Nanobody variants against the carboxyltransferase MADC

The surface this nanobody covers on MADC, the malonyl-S-ACP:biotin-protein carboxyltransferase of Malonomonas rubra, combines an acid-rich helical stretch, strands bearing nonpolar side chains, and a proline-containing segment that runs from loop into helix.

Target sequence: AKWTELQDKSFLEATARERAVGIVDEGTFTEFCGPFDKIYSPHLPLMGEAIEYDDGLVAGVGKIGKKPIFVISQEGRFIGGSIGEVSGAKMVKTIQLASDLYEEMVSEKPDLPEEMRPAVVISFETGGVRLHEANAGLLAHAEVMDQIQNCRGRVPIISLIGSRVGCFGGMGFVAAATDVIIMSQFGRLGLTGPEVIEQEMGKDEFDASDRALVYRTTGGKHKYIIGDCNYLAADSIRSFRETTTAVLQKPMEEIETFRRIGSMEKIKEQIELVKLSVSLKPKDSMDVWAHAGNENPESLINMTLDEFLAQAKRLKA

Starting nanobody: EVQLVESGGGVVQPGRSLRLSCAASGFRFSQSYMHWVRQAPGKGLEWIGYIYHSGRTEYNPSLKSLVTISRDDSTNTLYLQMNSLRAEDTAIYYCAKGTPLYEAITKGRTMDYWGKGTLVTVSS

Modelled complex:
Amino acid sequence: AKWTELQDKSFLEATARERAVGIVDEGTFTEFCGPFDKIYSPHLPLMGEAIEYDDGLVAGVGKIGKKPIFVISQEGRFIGGSIGEVSGAKMVKTIQLASDLYEEMVSEKPDLPEEMRPAVVISFETGGVRLHEANAGLLAHAEVMDQIQNCRGRVPIISLIGSRVGCFGGMGFVAAATDVIIMSQFGRLGLTGPEVIEQEMGKDEFDASDRALVYRTTGGKHKYIIGDCNYLAADSIRSFRETTTAVLQKPMEEIETFRRIGSMEKIKEQIELVKLSVSLKPKDSMDVWAHAGNENPESLINMTLDEFLAQAKRLKA
Amino acid sequence: EVQLVESGGGVVQPGRSLRLSCAASGFRFSQSYMHWVRQAPGKGLEWIGYIYHSGRTEYNPSLKSLVTISRDDSTNTLYLQMNSLRAEDTAIYYCAKGTPLYEAITKGRTMDYWGKGTLVTVSS
């Protein structure tokens, strides 16, 4: 009953825990939290203190069908979703557990059915590194990237971005390193391209007072057009769950073709897209949308998801 | 039948090193992760660390600099190397077989079989 109601809940409005529970099958979510007897889990004795503290991050495991799904879900209501030492450790260890499980399963059954392959789902909601824990937060980013690399070709990692705070800072690079990025139109992502170049080159204070500009430059529609995200979902837990499920039904080798960072060919493609975006000297994302072939780019802003997916033209290198 | 037999315990002087062994049988050792746990006199169980079938290890942070866990899959033997021993390291040392990982993380039962233990006494 409550799980069913969760499916219609706005992904934007949901809590980190609601997103985590709603993405996996009803009744299957086990959260890594609370006081555990350290002797009963190989991961909890070492990680007990990190897991015992929520620190704004829900971590756990559930299932979609037969597939174990390790879920990491950030809570922006806790210190803006900022990443600290404890939340960083929880993220790293959860991804590590997914690869550990995969290794155990293939050692027992080398021809592991694709439907049994573990996966990781990360629901981002963060403004970046927690300032008073900055060194630990930056180390955690590096360790998460190491775990993502360790999973490549073995454990698919899906990024979900549709929460209120969005995905900014170093976590934008983390999302880019995952295999697939799913956004809603309300999701915001600070990622590669003009935004990264402007931040690096100018170190200017970003003009967050222009909220329409922020949504047009970091939002799901823009990111979909420029190829920074792979899928656009409606703002409901159901839509993110259905999109995630559809992606995870694909064989691992197909999932790898969606990854933005990973091969020299994809890196060259990204470089050309960045060069193109910069050369346009856009004042607004709509200039980029027009270059992609959208004759009336202003109309894309107010389109429904279905209209947008049917009509919007994506940028090509 | 699963059997785990620890050996190598005894009396040792502070500051010295000691290597414990755990002989395993009755299960596929090379496909299992293994734990070391200790219990000091009058105290509860203290997890030392584990070693995965790949050789990757994780340790109790308070003991990380003092211990090394290794395995030899050809002899089905688990090892615990302890260095710079202190009086507080006096304990019965147990090896234990890890519960399959999904079961361990969803049901909270991490170790399904235990050895009988070997006593280490650190005494000057």

All structures and binding outcomes here are computed predictions, and none has been measured. Residues are numbered sequentially along each chain, without an antibody numbering scheme. Every mutation is in the binder, and each variant is built on and compared with the working design, the best so far.

1. What is the call on Leu101→Val in CDR3: keep, cut or indifferent? Result: Cut; predicted binding worsens greatly. The binder's leucine rests against target His43, Asp100 and Leu101, while its backbone hydrogen-bonds to target Glu104. With valine, no reliable binding arrangement emerges. Valine is shorter and branches next to the backbone, so it may be unable to reach the same surface.

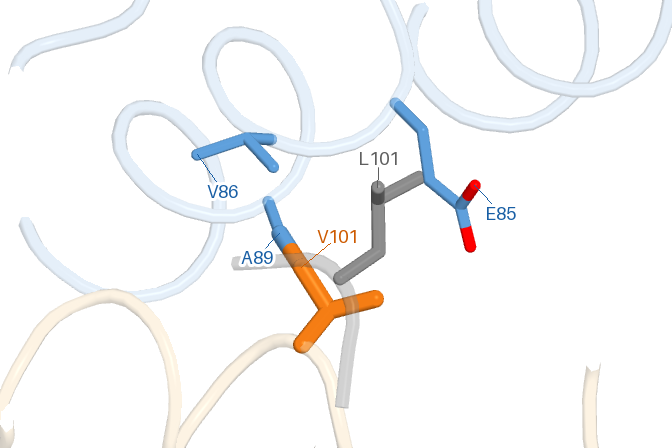
Leu101→Val is overlaid near target Glu85, Val86 and Ala89, with the old side chain gray, the new one orange and target residues blue. These views use one predicted model apiece and draw its polar contacts as dashes; a bond that most other predictions lack is treated as absent in the text.

2. Is Gln31→Leu in CDR1 expected to enhance or reduce affinity? Result: It is expected to do neither, so glutamine stays. Glutamine hydrogen-bonds to the backbone of target Ser107, whereas leucine only grazes target Ser107 and Glu108. The binder shifts, and its Arg28 gains a salt bridge with target Glu108, but some packing on target Pro42 and Glu103 disappears. These gains and losses may cancel.

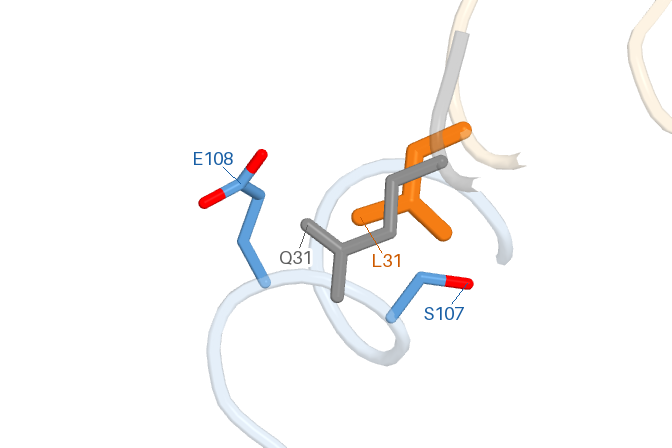
Gln31→Leu is shown with target Ser107 and Glu108.

3. Does Gln31→Ser weaken or strengthen binding? Result: It strengthens predicted binding and joins the working design. The binder repositions, and serine sits against target Ser107 without glutamine's hydrogen bond. A small side chain may let CDR1 settle more comfortably beside the helix, though the contacts alone do not explain the gain.

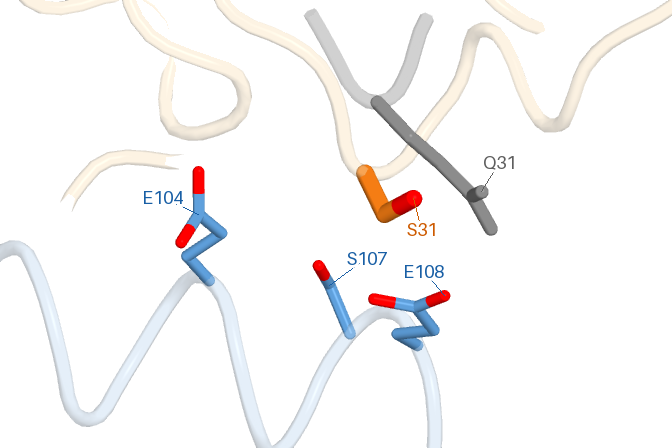
Gln31→Ser is shown with target Glu104, Ser107 and Glu108.

4. What does Ile105→Phe in CDR3 do to affinity? Result: It lowers predicted affinity and is dropped. Isoleucine touches target Val61 and Phe70. Phenylalanine keeps the latter contact and trades the former for target Phe32 and Leu97. The binder moves, picking up contacts elsewhere while its His53 leaves target Glu104. The ring suits this nonpolar patch chemically, but its bulk may force a poorer overall fit.

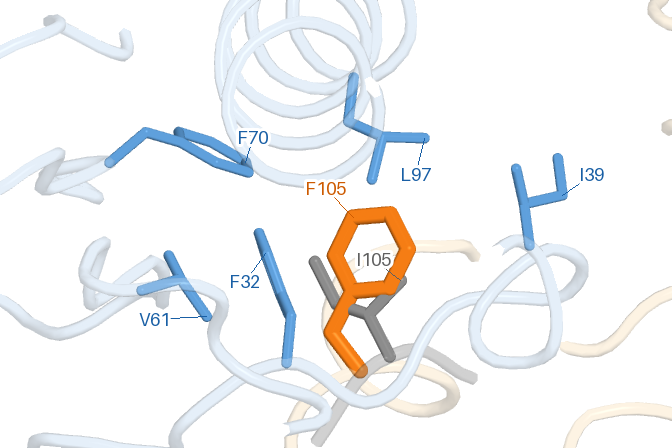
Ile105→Phe is shown with target Phe32, Val61, Phe70 and Leu97.

5. Keep, cut or indifferent: how does Leu101→Trp/Thr106→Trp in CDR3 fare? Result: Cut; modelled binding is far worse. In the working design, binder Leu101 lies against target Asp100 and Leu101, and binder Thr106 brushes target Thr30 and Val61. With two tryptophans, the binder cannot be placed with confidence. Crowding is plausible, but this variant cannot show how much each ring contributes.

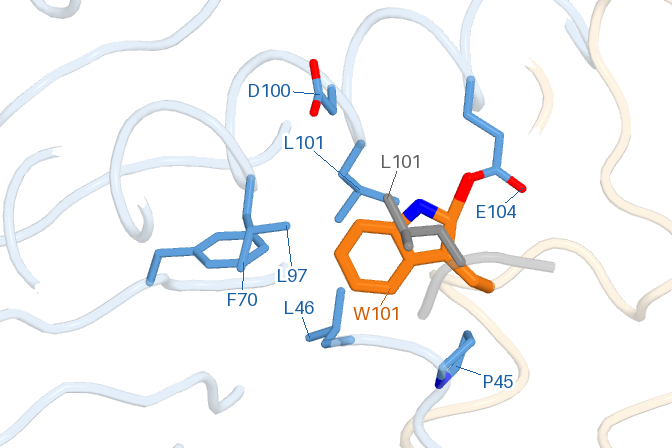
Leu101→Trp is shown with target Leu46, Leu97, Asp100, Leu101 and Glu104.

6. Is Thr106→Tyr expected to be affinity-enhancing or affinity-reducing? Result: It is expected to be strongly reducing, so threonine stays. Although threonine only skims target Thr30 and Val61, its replacement leaves no dependable model of the complex. There may be too little room for a ring beside these strands, or threonine may help shape CDR3. A light contact does not mean a position is free to change.

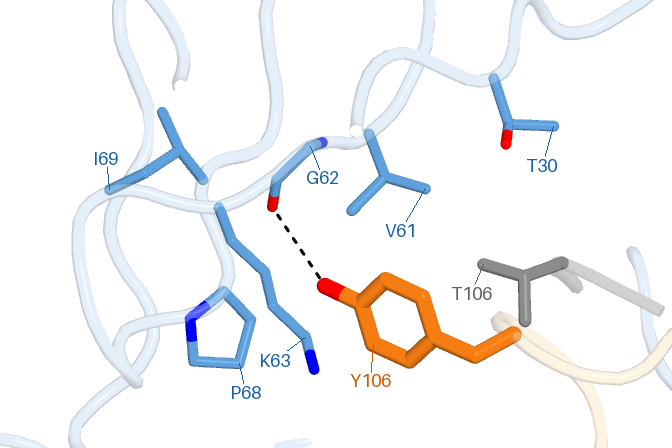
Thr106→Tyr is shown with target Thr30, Val61, Lys63 and Pro68.

7. Does Ile105→Val/Gly108→Trp in CDR3 weaken or strengthen binding? Result: It sharply weakens predicted binding, and neither mutation is kept. Beforehand, binder Ile105 meets target Val61 and Phe70, while binder Gly108 has no lasting target contact. Afterwards, the binder's placement is uncertain. Valine could thin the nonpolar packing, and tryptophan could prevent a bend that glycine allows, but their effects cannot be separated.

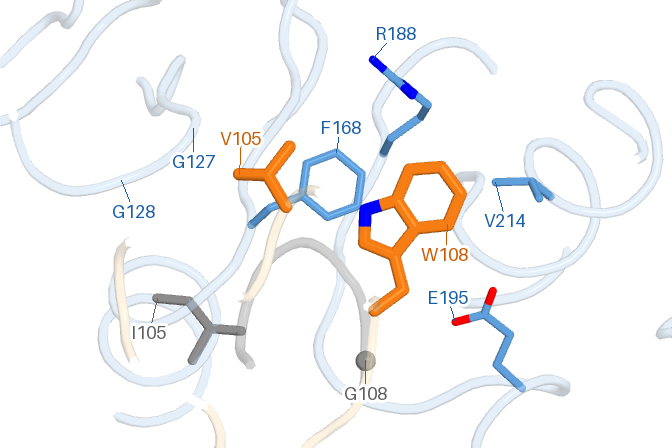
Ile105→Val/Gly108→Trp is overlaid with target Phe168, Arg188, Glu195 and Val214 in view.

8. What does Ser32→Tyr/Ile105→Leu do to affinity? Result: It raises predicted affinity, and both mutations enter the working design. In CDR1, serine has no regular partner on the target, whereas tyrosine lies against target Glu104 and Glu108 and hydrogen-bonds to the latter. Neighbouring binder Ser31 gains hydrogen bonds to target Ser107 and Glu108. In CDR3, leucine gives up target Val61, keeps Phe70, adds Phe32 and Leu46, and hydrogen-bonds through its backbone to target His43. The benefit could come from the polar network, the broader nonpolar packing or both.

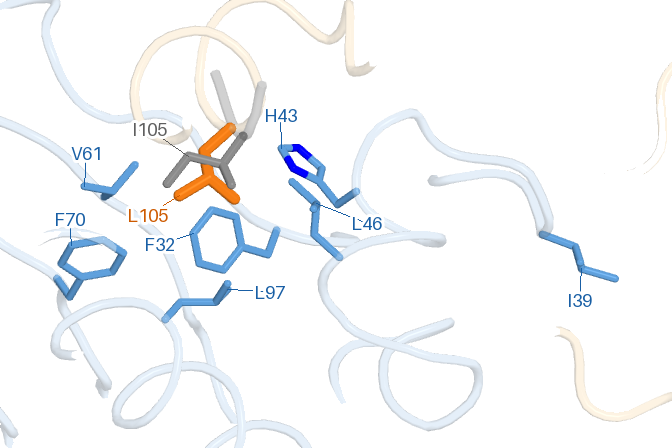
Ile105→Leu is shown with target Phe32, His43, Leu46, Val61 and Phe70.

9. What is the call on Leu101→Asn: keep, cut or indifferent? Result: Cut; computed binding is much worse. The binder's leucine now nestles among target Leu46, Leu97, Asp100 and Leu101, and asparagine yields no trustworthy complex. The two are similar in size, but burying a polar amide among leucines is probably costly. Together with the valine result, this suggests that the position needs both reach and nonpolar character.

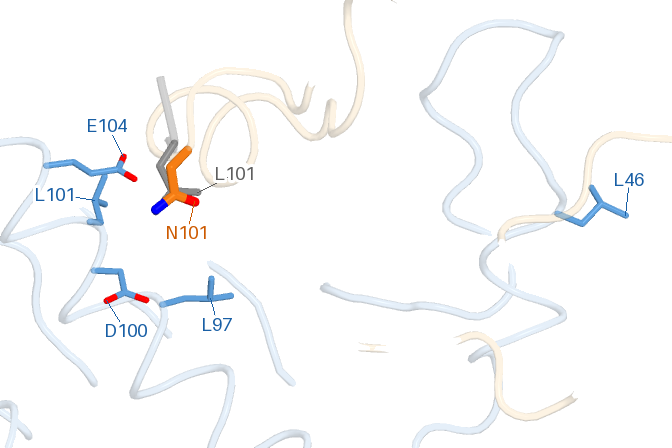
Leu101→Asn is shown with target Leu46, Leu97, Asp100, Leu101 and Glu104.

10. Should Tyr33→Glu in CDR1 enhance or reduce affinity? Result: It is expected to reduce affinity greatly, and is discarded. Tyrosine leans on target Leu46, while glutamate finds no stable contact. Despite some new packing elsewhere, binder Ser31 loses target Glu108 and binder Trp47 loses target Pro45. Removing the ring probably hurts, and a negative charge may be unwelcome near the acidic helix.

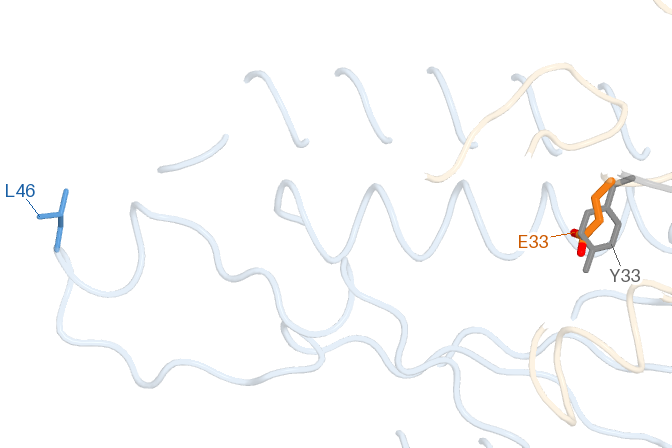
Tyr33→Glu is shown with target Leu46.

11. Does Thr110→Ala in CDR3 weaken or strengthen binding? Result: It strengthens modelled binding and is carried forward. Threonine lightly touches target Pro42 and Leu46, and alanine is just as marginal against target Pro42 and Pro45. The new contacts are elsewhere: binder Arg28 settles against target Ser107 and Glu108, and binder Tyr52 hydrogen-bonds to target Glu103. Trimming this side chain may let the other loops seat better.

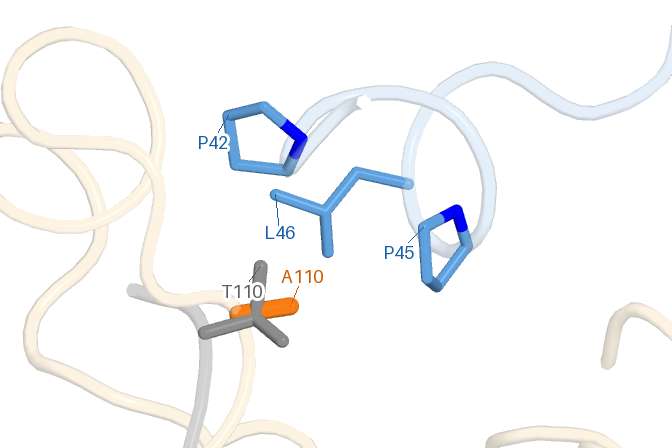
Thr110→Ala is shown with target Pro42, Pro45 and Leu46.

12. What does Tyr50→Val in CDR2 do to affinity? Result: It lowers computed affinity, so tyrosine stays. Tyrosine covers target Pro45 and Leu46 and hydrogen-bonds to the latter's backbone. Valine, lacking both ring and hydroxyl, touches target His43 instead. The binder slides, bringing its Trp47 onto target Ser41 and Pro42 and taking its Tyr52 off target Asp100. The tyrosine at position 50 thus seems to help align the interface.

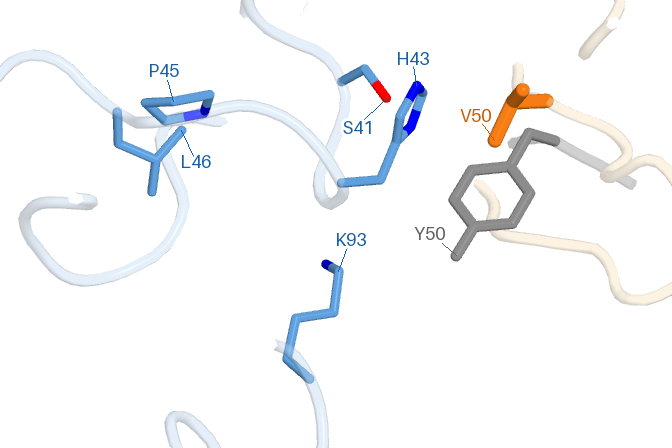
Tyr50→Val is shown with target Ser41, His43, Pro45 and Leu46.

13. Keep, cut or indifferent: how does Tyr52→Arg in CDR2 fare? Result: Cut; predicted binding worsens. Tyrosine lies along target Asp100 and Glu103, hydrogen-bonding to the backbone of the first and also to the second. Arginine forms a salt bridge with target Asp100 and a hydrogen bond to target Gln96, but comes close to the positive charge of target Lys93. Binder Arg56 also loses its own hydrogen bond to target Gln96. Repulsion and lost ring packing may outweigh the new salt bridge.

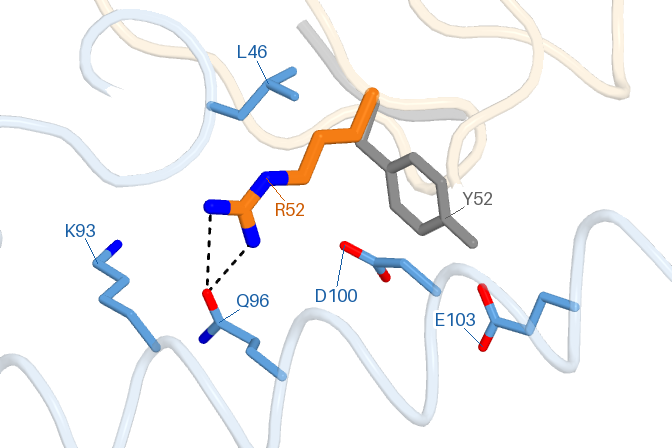
Tyr52→Arg is shown with target Lys93, Gln96, Asp100 and Glu103.

14. Is Tyr33→Trp expected to enhance or reduce affinity? Result: It is expected to reduce it, and is not kept. In the working design, this tyrosine spans target Leu46 and Asp100 and hydrogen-bonds to the aspartate. Tryptophan meets target Tyr40 instead, and the displaced binder loses helix contacts made by its Arg28 and Tyr52. Since glutamate also fares worse, the site seems to favor tyrosine's particular pairing of a single ring and a hydroxyl.

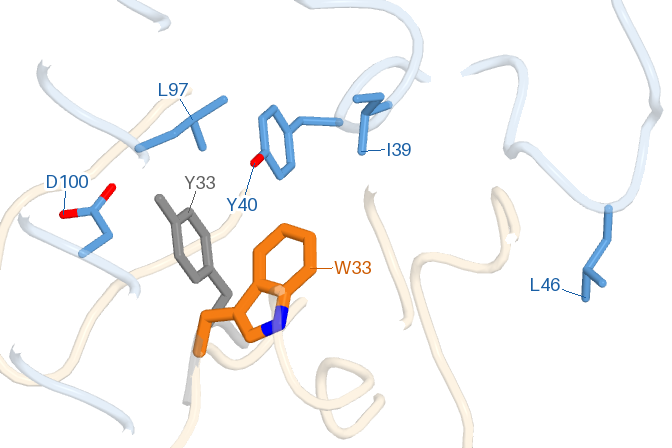
Tyr33→Trp is shown with target Tyr40, Leu46 and Asp100.

The best design overall carries Gln31→Ser/Ser32→Tyr/Ile105→Leu/Thr110→Ala. It is predicted to bind far better than the start, with a confidently modelled interface.

Final sequence: EVQLVESGGGVVQPGRSLRLSCAASGFRFSSYYMHWVRQAPGKGLEWIGYIYHSGRTEYNPSLKSLVTISRDDSTNTLYLQMNSLRAEDTAIYYCAKGTPLYEALTKGRAMDYWGKGTLVTVSS

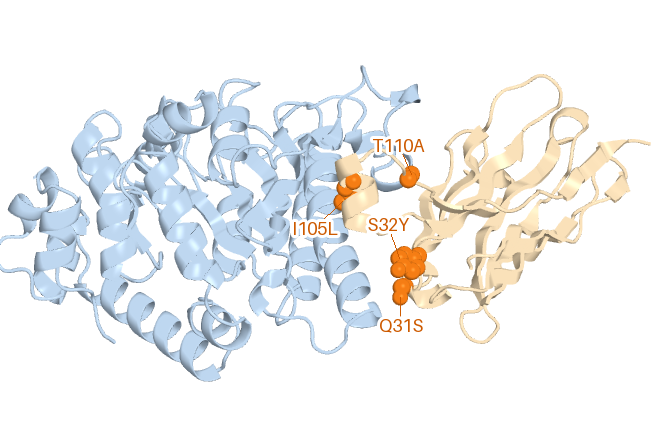
The whole final complex shows the target in pale blue, the binder in pale orange and the side chains that differ from the start as orange spheres.

What does this target want from a binder? The predictions favor a nonpolar CDR3 core. Binder Leu101 fits among target Leu46, Leu97 and Leu101, and binder Leu105 lies against target Phe32 and Phe70. Binder Tyr102, never varied, covers target Val61, Lys63 and Pro68.

Around that core, they favor tyrosines that both pack and hydrogen-bond, at binder positions 33, 50 and 52, facing target Pro45, Leu46, Asp100 and Glu103. Binder Ser31 and Tyr32 add hydrogen bonds to target Glu108, although the benefit of binder Tyr32 and Leu105 is seen only as a pair. Binder Arg56 and Glu58, also never varied, form salt bridges with target Asp100 and Lys93 respectively. Small side chains are preferred at binder positions 31 and 110.

In the binder, the predictions argue against a shorter or polar residue at 101, aromatic bulk at 105 or 106, an acid or a larger ring at 33, a small side chain at 50, and a positive charge at 52, next to target Lys93.